User: The target is the bacterial sulfurtransferase TusC.

Target sequence: MAATGKKVMVTVRKAPHGSIYVQESIEVMFIFATYDMDLSVVFMDDGVLALHPGQDTKGLGIKGFMASLGALVDWEVTKVYVDRQSLKERNIAEDAIISIGKDEETDAPIRPKVLDSAEIAAMMAVQHSLVSF

Starting minibinder sequence: PKEEIRELFIRLIAAVEEHVRHHPGHKERFKRAVAIVKKFFARAMNTDDLQTLEDIKRLFETILDGLTN

Folding the sequences together gives this model.
Amino acid sequence: MAATGKKVMVTVRKAPHGSIYVQESIEVMFIFATYDMDLSVVFMDDGVLALHPGQDTKGLGIKGFMASLGALVDWEVTKVYVDRQSLKERNIAEDAIISIGKDEETDAPIRPKVLDSAEIAAMMAVQHSLVSF
Amino acid sequence: PKEEIRELFIRLIAAVEEHVRHHPGHKERFKRAVAIVKKFFARAMNTDDLQTLEDIKRLFETILDGLTN
């Protein structure tokens, strides 16, 4: 992965239920990865609900949701984060969030890294572009 | 805003075609990316929701800026 392009951040802020926004955000991530942008992805606000274990079975009409989320690792999108405060506000345990893939060498699950608000703000400050969903 | 999005779309497709010419081994990935861009363009032309239009405009600006780097 040659992440020499402009730094871009995609924030996923909206809930996944009955929404095409989560699927569209993944498609946008694919576009940025295709053009070698330095992509970071942050789940925050209601967007963290997409990482809750029950959502993958309740995403009615969005059959490719889990496959699309897993494809992020296949496209080498590895800078994936989640806002700690958003999880806390929604009573989602940090160790209960779903994995986005598996490390082929260690067989360990790959989960979004949990960040504090200050860490997210610092990351936003250095991005060339921000795209929000 | 639909006028601006149309102008961005035209420029974006032209920029992608230029990239494909210089990177023929990546044609399939670029075709998939174009299909996604066309999907967002169709959505922009079929909605009056201002927030959706602003989001798509910003998306196209970001992609185009990355392509013209």

Every structure and effect on binding here is computed, so each is a plausible estimate rather than a measurement.

Categorise the binder substitution L59F: is it predicted to be affinity-enhancing, affinity-reducing or affinity-neutral?

Reply: Affinity-reducing, by prediction. L59, on the binder's third helix, rests against target V28 and F32. With phenylalanine there, no reliable bound arrangement emerges. Both side chains are hydrophobic, so the larger, rigid ring probably fits this patch less well. The starting design remains the incumbent, the best so far and the base for the next design.

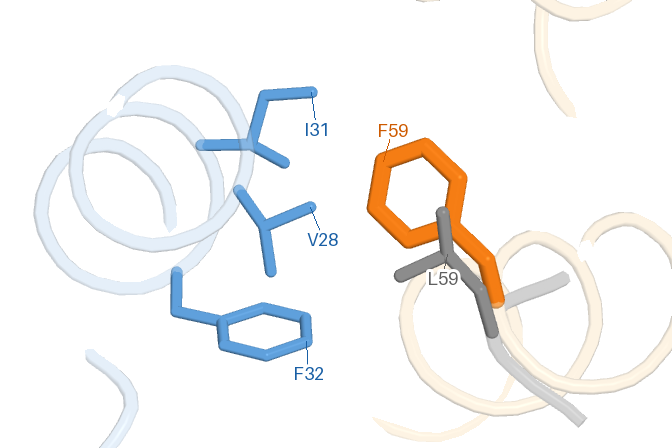
L59F beside target V28, I31 and F32, with the old side chain gray, the new one orange and target residues blue. Throughout, dashed lines are the polar contacts of just the one model drawn; the text goes by what most predictions agree on, which may be fewer bonds.

User: Sort R43D/R58F by its prediction: stronger binder, weaker binder or no change.

Reply: A weaker predicted binder, so the incumbent stays. Binder R43, on helix 2, forms a salt bridge with target E24, while R58, on helix 3, only grazes target L130. The variant cannot be placed with confidence. Aspartate facing glutamate would turn attraction into repulsion, a likely cause, although the two substitutions are not separated.

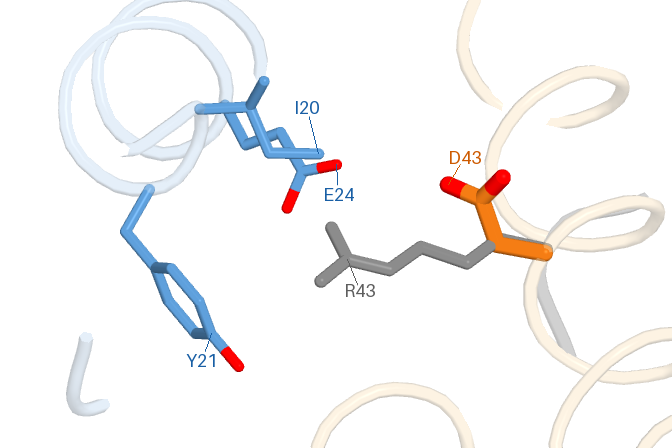
R43D, with the variant laid onto the earlier design's pose, near target I20, Y21 and E24.

User: Predict the outcome of H26R on complex formation.

Reply: Complex formation is predicted to be favoured, and H26R joins the incumbent. H26, in a binder loop, has no stable partner, whereas arginine forms salt bridges with target D36 and E76. Its length and positive charge seem to suit these acidic loop residues. Binder H19 also gains a hydrogen bond to target D36, and binder R29 gains packing on target F30 and a hydrogen bond to target T34. Binder N69 loses touch with target K6.

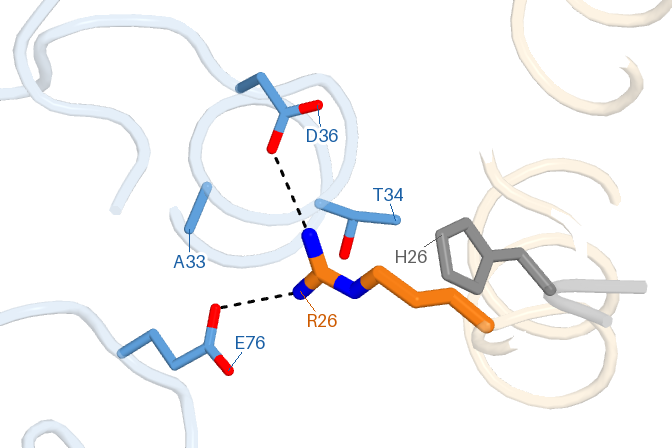
H26R with target A33, T34, D36 and E76.

User: For R32W, indicate the direction of any predicted change in binding.

Reply: Steeply downward: modelled binding deteriorates, and R32 is kept. This helix 2 arginine lies against target F30, and the tryptophan design has no dependable pose. A flexible chain may settle against that ring in a way that a bulky indole cannot.

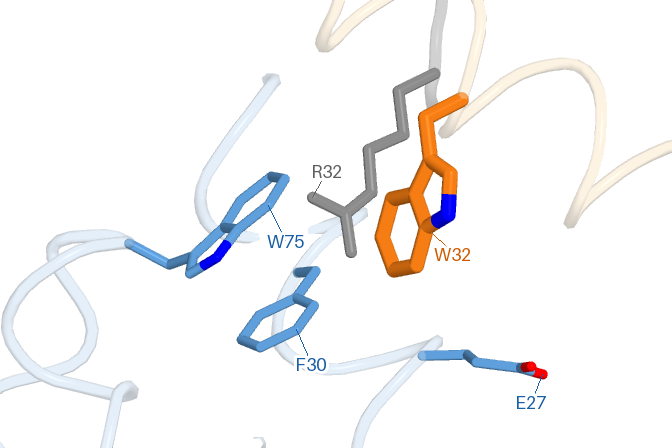
R32W with target E27, F30 and W75.

User: Does A33V/R58S leave the predicted affinity intact?

Reply: No, predicted affinity drops sharply, and neither substitution is kept. Binder A33, on helix 2, nestles against target F30, T34 and Y35, and binder R58 now hydrogen-bonds to the backbone of target L130. The variant's placement is uncertain. Valine branches close to the backbone and may fit this helical site poorly, but the change at 58 could contribute.

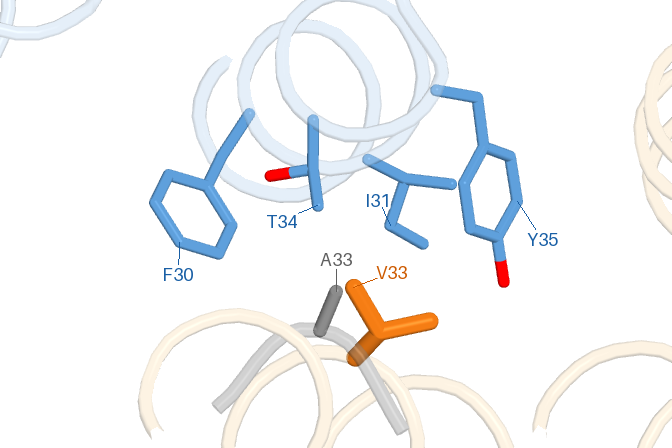
A33V with target F30, I31, T34 and Y35.

User: Categorise the expected effect of R29L on affinity: enhancing, reducing or neutral.

Reply: It is expected to be strongly affinity-reducing, so the incumbent stands. Binder R29, on helix 2, packs against target F30 and T34, hydrogen-bonds to T34 and the W75 backbone, and pairs with the charge of E76. Leucine could supply only packing, and no convincing complex emerges, which suggests that the polar tip matters here.

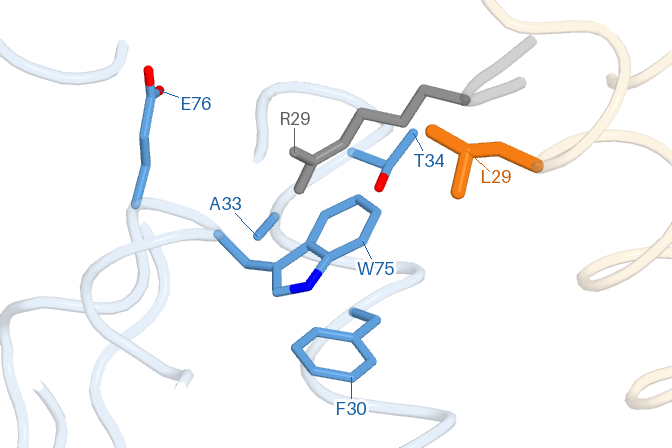
R29L with target F30, A33, T34, W75 and E76.

User: Which predicted bin takes R58I: stronger binder, weaker binder or no change?

Reply: No change is predicted, and the incumbent keeps R58. Isoleucine gives up the hydrogen bond to the target's L130 backbone and finds no lasting contact, while binder T52 gains a hydrogen bond to target Y21. Either the arginine's bond is worth little or the new one offsets it.

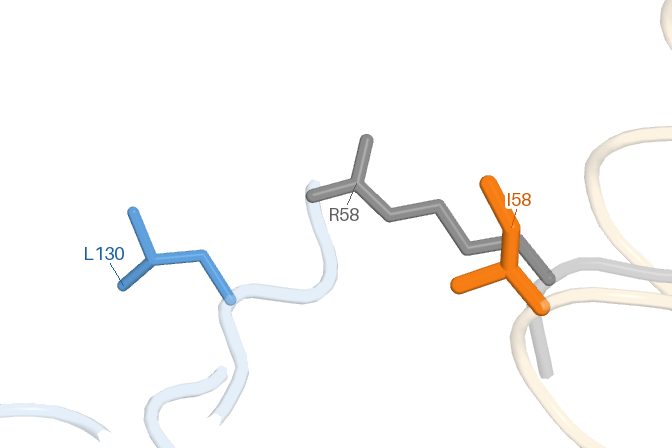
R58I with target L130.

User: Predict how R29V affects complex formation.

Reply: Complex formation is predicted to be disfavoured, so R29 stays. Of the arginine's contacts, valine retains only packing against target T34. Binder R26 gains a hydrogen bond to that residue's backbone but loses its salt bridge to target E76. Binder H19 loses its bond to target D36, and binder A33 its contact with target F30. The arginine appears to help seat its neighbours.

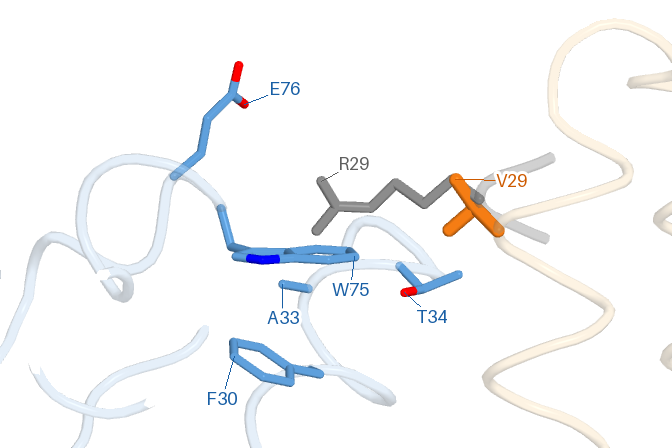
R29V with target F30, A33, T34, W75 and E76.

User: In which direction, if any, does F30W/T62F move computed binding?

Reply: Downward: computed binding deteriorates greatly, and the incumbent holds. Binder F30, on helix 2, leans on target T34 and Y35, and binder T62, on helix 3, on target F32 and V131. With both enlarged, the design has no trustworthy pose. Crowding is plausible at either site or both.

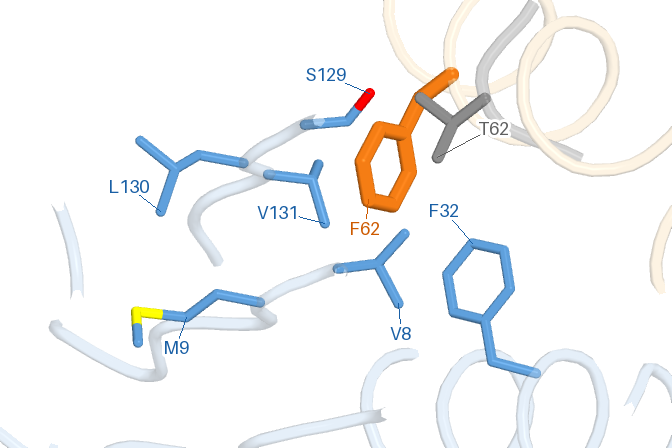
T62F with target V8, M9, F32, S129, L130 and V131.

User: Does V16M/R58Y leave the modelled affinity intact?

Reply: Modelled affinity actually increases, and both substitutions enter the incumbent. On binder helix 1, M16 touches target Y35 as valine does. Binder Y58 preserves the hydrogen bond to the target's L130 backbone and adds packing against V131. Binder H19 loses its bond to target D36, and binder A33 its contacts with target F30 and T34. Tyrosine's combination of ring and hydroxyl may explain the gain, but methionine could share the credit.

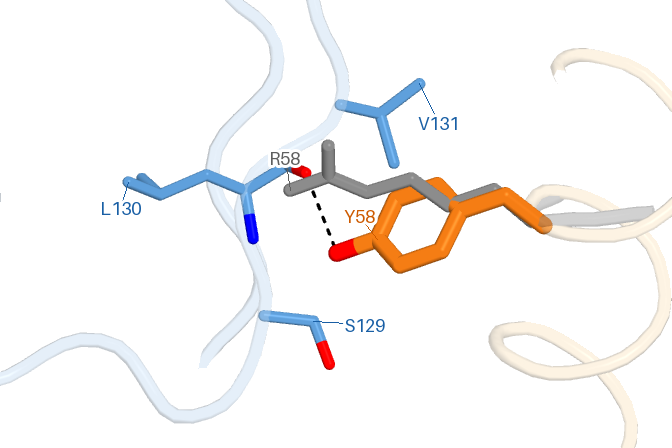
R58Y with target S129, L130 and V131.

User: Categorise the prediction for H19W: affinity-enhancing, affinity-reducing or affinity-neutral.

Reply: Affinity-neutral in the prediction, so H19 remains. This helix 1 residue sits against target Y35, and tryptophan extends the contact to D36. Meanwhile binder R29 loses its hydrogen bond to the target's W75 backbone and its salt bridge with E76, so gain and loss may cancel.

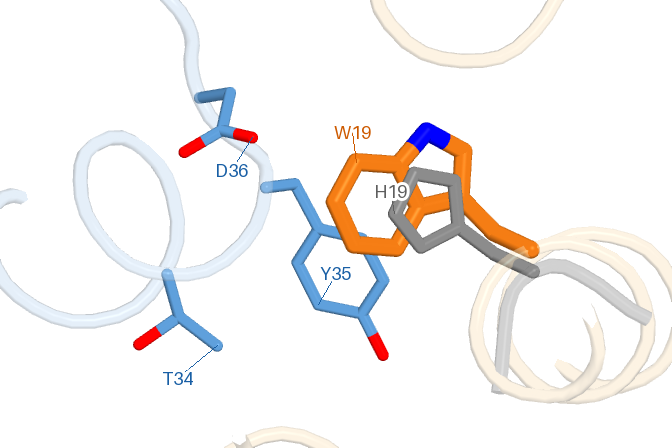
H19W with target T34, Y35 and D36.

User: Sort I36R/T52M: is a stronger binder, a weaker binder or no change expected?

Reply: A much weaker binder is expected, and the incumbent stays. Binder I36, on helix 2, packs against target E27, F30 and I31. Arginine gains a salt bridge to target E24 but leaves target F30, and binder R29 loses its hold on target F30 and T34. Binder position 52, on helix 3, makes no consistent contact before or after. That points to I36R, without isolating it: the new charge pair seems a poor trade for the lost packing.

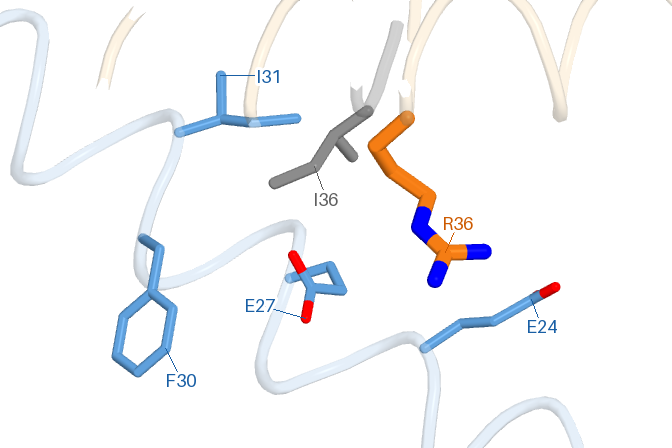
I36R with target E24, E27, F30 and I31.

User: Predict the outcome of R26H/F30H on complex formation.

Reply: It is predicted to leave complex formation essentially unaffected, and the pair is not kept. Binder R26 bridges to target D36 and E76, packs against T34 and bonds to its backbone, whereas histidine merely brushes T34 and D36. Binder H30 trades phenylalanine's packing against target T34 and Y35 for a hydrogen bond to Y35, which binder A33 now touches too. A gain at 30 may be masking a loss at 26.

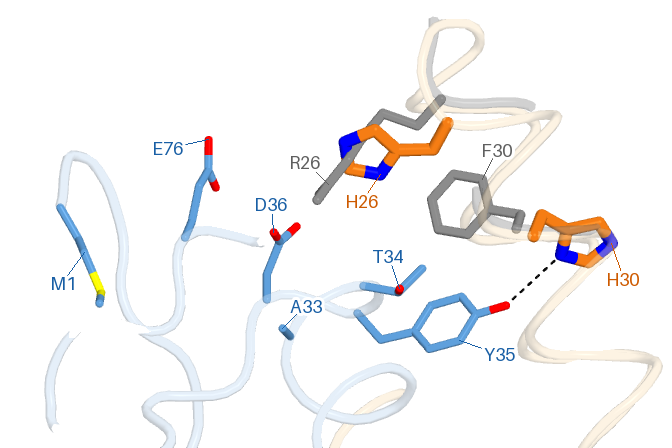
R26H/F30H with target M1, A33, T34, Y35, D36 and E76.

User: For F30S/I63W, indicate the direction of any modelled change in binding.

Reply: No directional change is modelled, so the incumbent continues. Serine at binder position 30 also swaps packing for a hydrogen bond to target Y35, again with binder A33 meeting that ring. On helix 3, binder I63 touches target I31, while tryptophan spreads across V28, I31 and F32. There seems to be room for it in this pairing, but broader contact brings no net benefit.

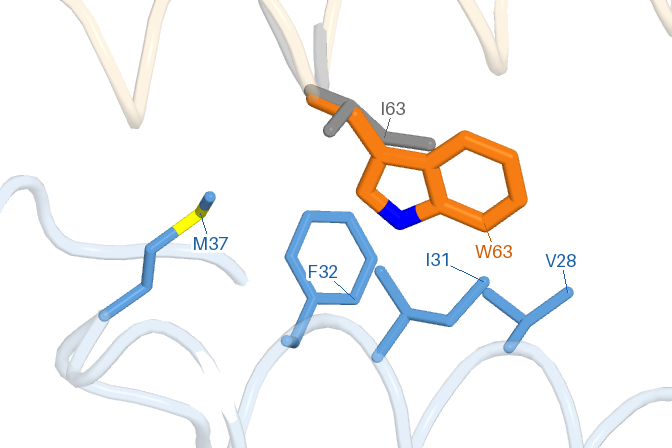
I63W with target V28, I31, F32 and M37.

User: Is the computed affinity left intact by R26H/T62V?

Reply: Yes, computed affinity is about the same, and the incumbent is unchanged. Binder H26 lets go of target T34, D36 and E76, and binder R29 loses its polar links to target W75 and E76. At binder position 62, threonine touches only target F32, while valine also reaches S129 and V131. Better packing there may compensate for the lost charge pairs.

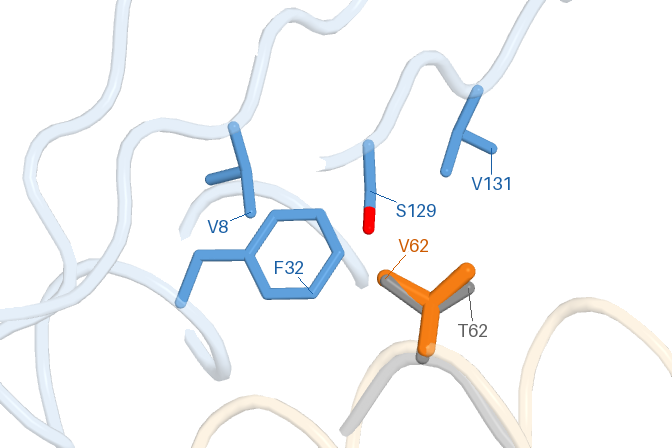
T62V with target V8, F32, S129 and V131.

User: Categorise K39R/T52I by predicted affinity: enhancing, reducing or neutral.

Reply: It is predicted to be affinity-neutral, and neither substitution carries forward. Lysine and arginine at binder position 39, on helix 2, both form a salt bridge with target E27, so either positive charge seems to serve. Binder position 52 has no settled target contact as threonine or isoleucine.

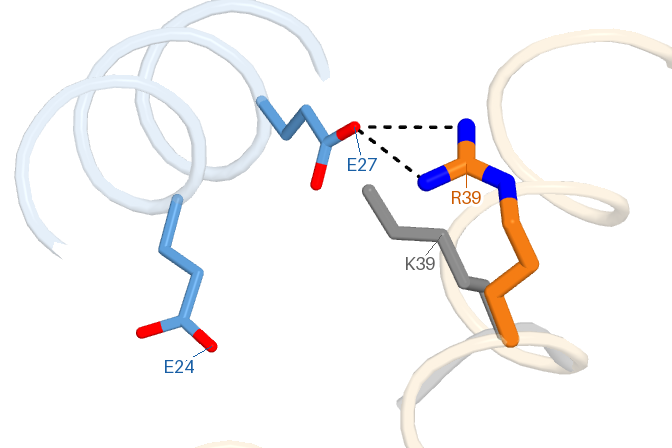
K39R with target E24 and E27.

User: Sort the prediction for R26H/R29E: stronger binder, weaker binder or no change.

Reply: A weaker binder is predicted, so both arginines stay. Between them they bridge to target D36 and E76, hydrogen-bond to T34 and W75, and pack against the surrounding surface. Afterwards, binder H26 is disengaged and binder E29 only touches target F30. Removing positive charge and adding negative charge beside an acidic patch probably accounts for the decline.

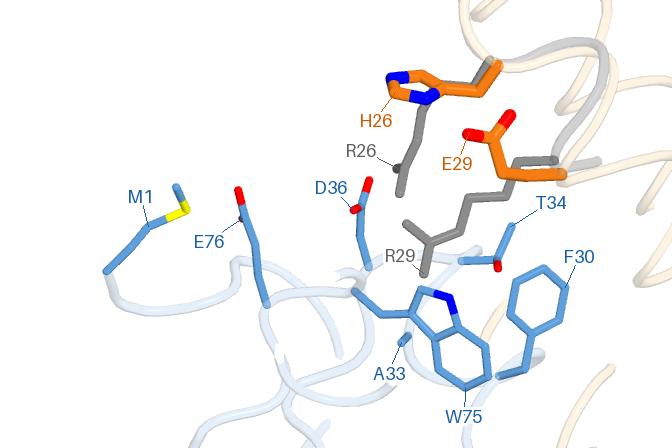
R26H/R29E with target M1, F30, A33, T34, D36, W75 and E76.

User: Predict what F30H/T62V does to complex formation.

Reply: Complex formation is predicted to be favoured, and this design becomes the incumbent. Binder H30 replaces packing against target T34 and Y35 with a hydrogen bond to Y35, and binder A33 gains contact with that tyrosine. Binder V62, similar to threonine in size but nonpolar, extends from target F32 to S129 and V131. Each substitution is neutral when paired with R26H, which suggests that both help and that losing R26 hides the benefit, though neither appears alone.

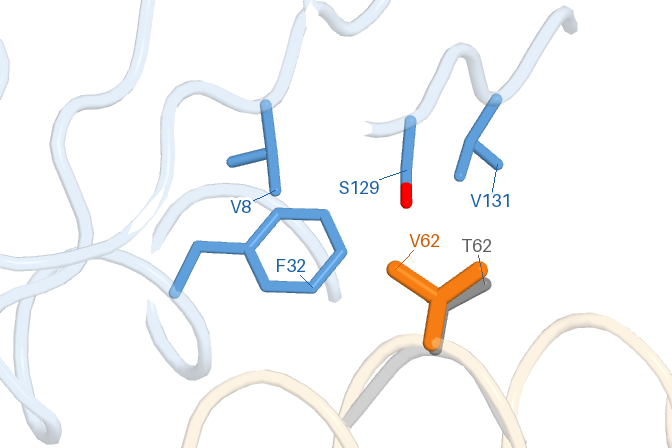
T62V with target V8, F32, S129 and V131.

User: For R29E/A33R, which way, if any, does predicted binding move?

Reply: No directional change is predicted, and the incumbent stands. Binder E29 still packs against target F30 and T34 but lacks the arginine's hydrogen bonds and its contact with target W75. Where binder A33 touches only target Y35, R33 lies along target F30, I31 and Y35 and hydrogen-bonds to T34 and Y35. Binder M16 and H30 lose their contacts with that tyrosine. The new arginine may stand in for the old one, and it shows that position 33 can accommodate a long side chain in this setting.

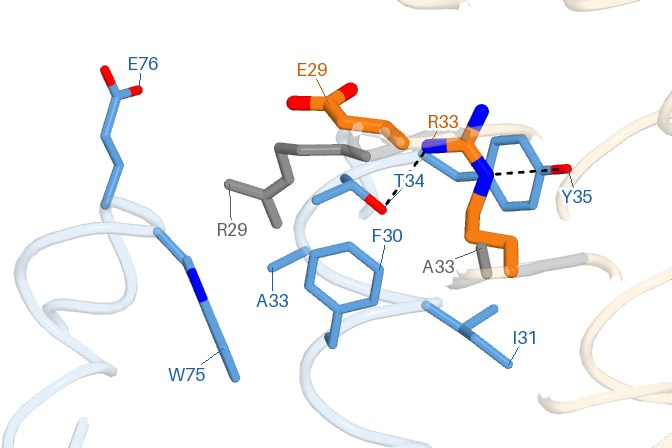
R29E/A33R with target F30, I31, A33, T34, Y35, W75 and E76.

User: Which design is best overall, and what does this target want from a binder?

Reply: The best is V16M/H26R/F30H/R58Y/T62V, predicted to bind far better than the start, with a confidently modelled interface.

Its sequence: PKEEIRELFIRLIAAMEEHVRHHPGRKERHKRAVAIVKKFFARAMNTDDLQTLEDIKYLFEVILDGLTN

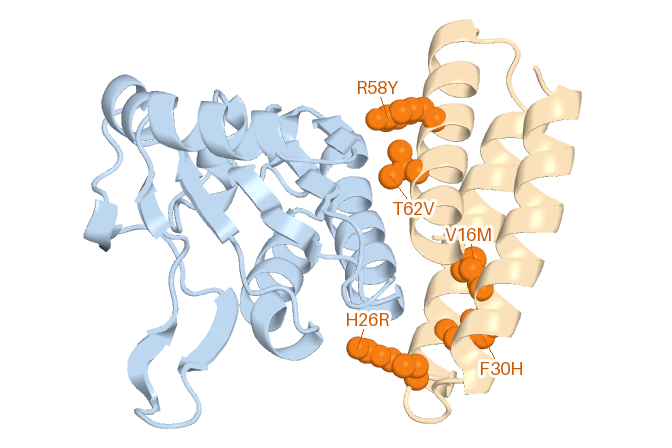
The whole final complex, with the target pale blue, the binder pale orange and side chains that differ from the start as orange spheres.

The predictions favour positive charge opposite the target's acidic residues: binder R26 for D36 and E76, lysine or arginine at 39 for E27, and R43 for E24. Binder D65 supplies the reverse pairing with target K6. They also favour binder R29, which combines packing and hydrogen bonds around target F30, T34 and W75. Replacing it is tolerated only alongside A33R.

Across the target's hydrophobic V28, I31 and F32, they favour aliphatic side chains at binder I36, L59, V62 and I63. Target Y35 is surrounded by binder M16, H19, A33 and L67, with a hydrogen bond from H30. Binder R32 covers target F30 and W75, and binder Y58 bonds to the target's L130 backbone.

The predictions argue against L59F, R32W and aliphatic residues at binder position 29. They also discourage R43D, I36R, A33V and F30W/T62F, though that evidence comes from paired substitutions. Added bulk is tolerated at binder positions 19 and 63, but with no predicted gain in affinity.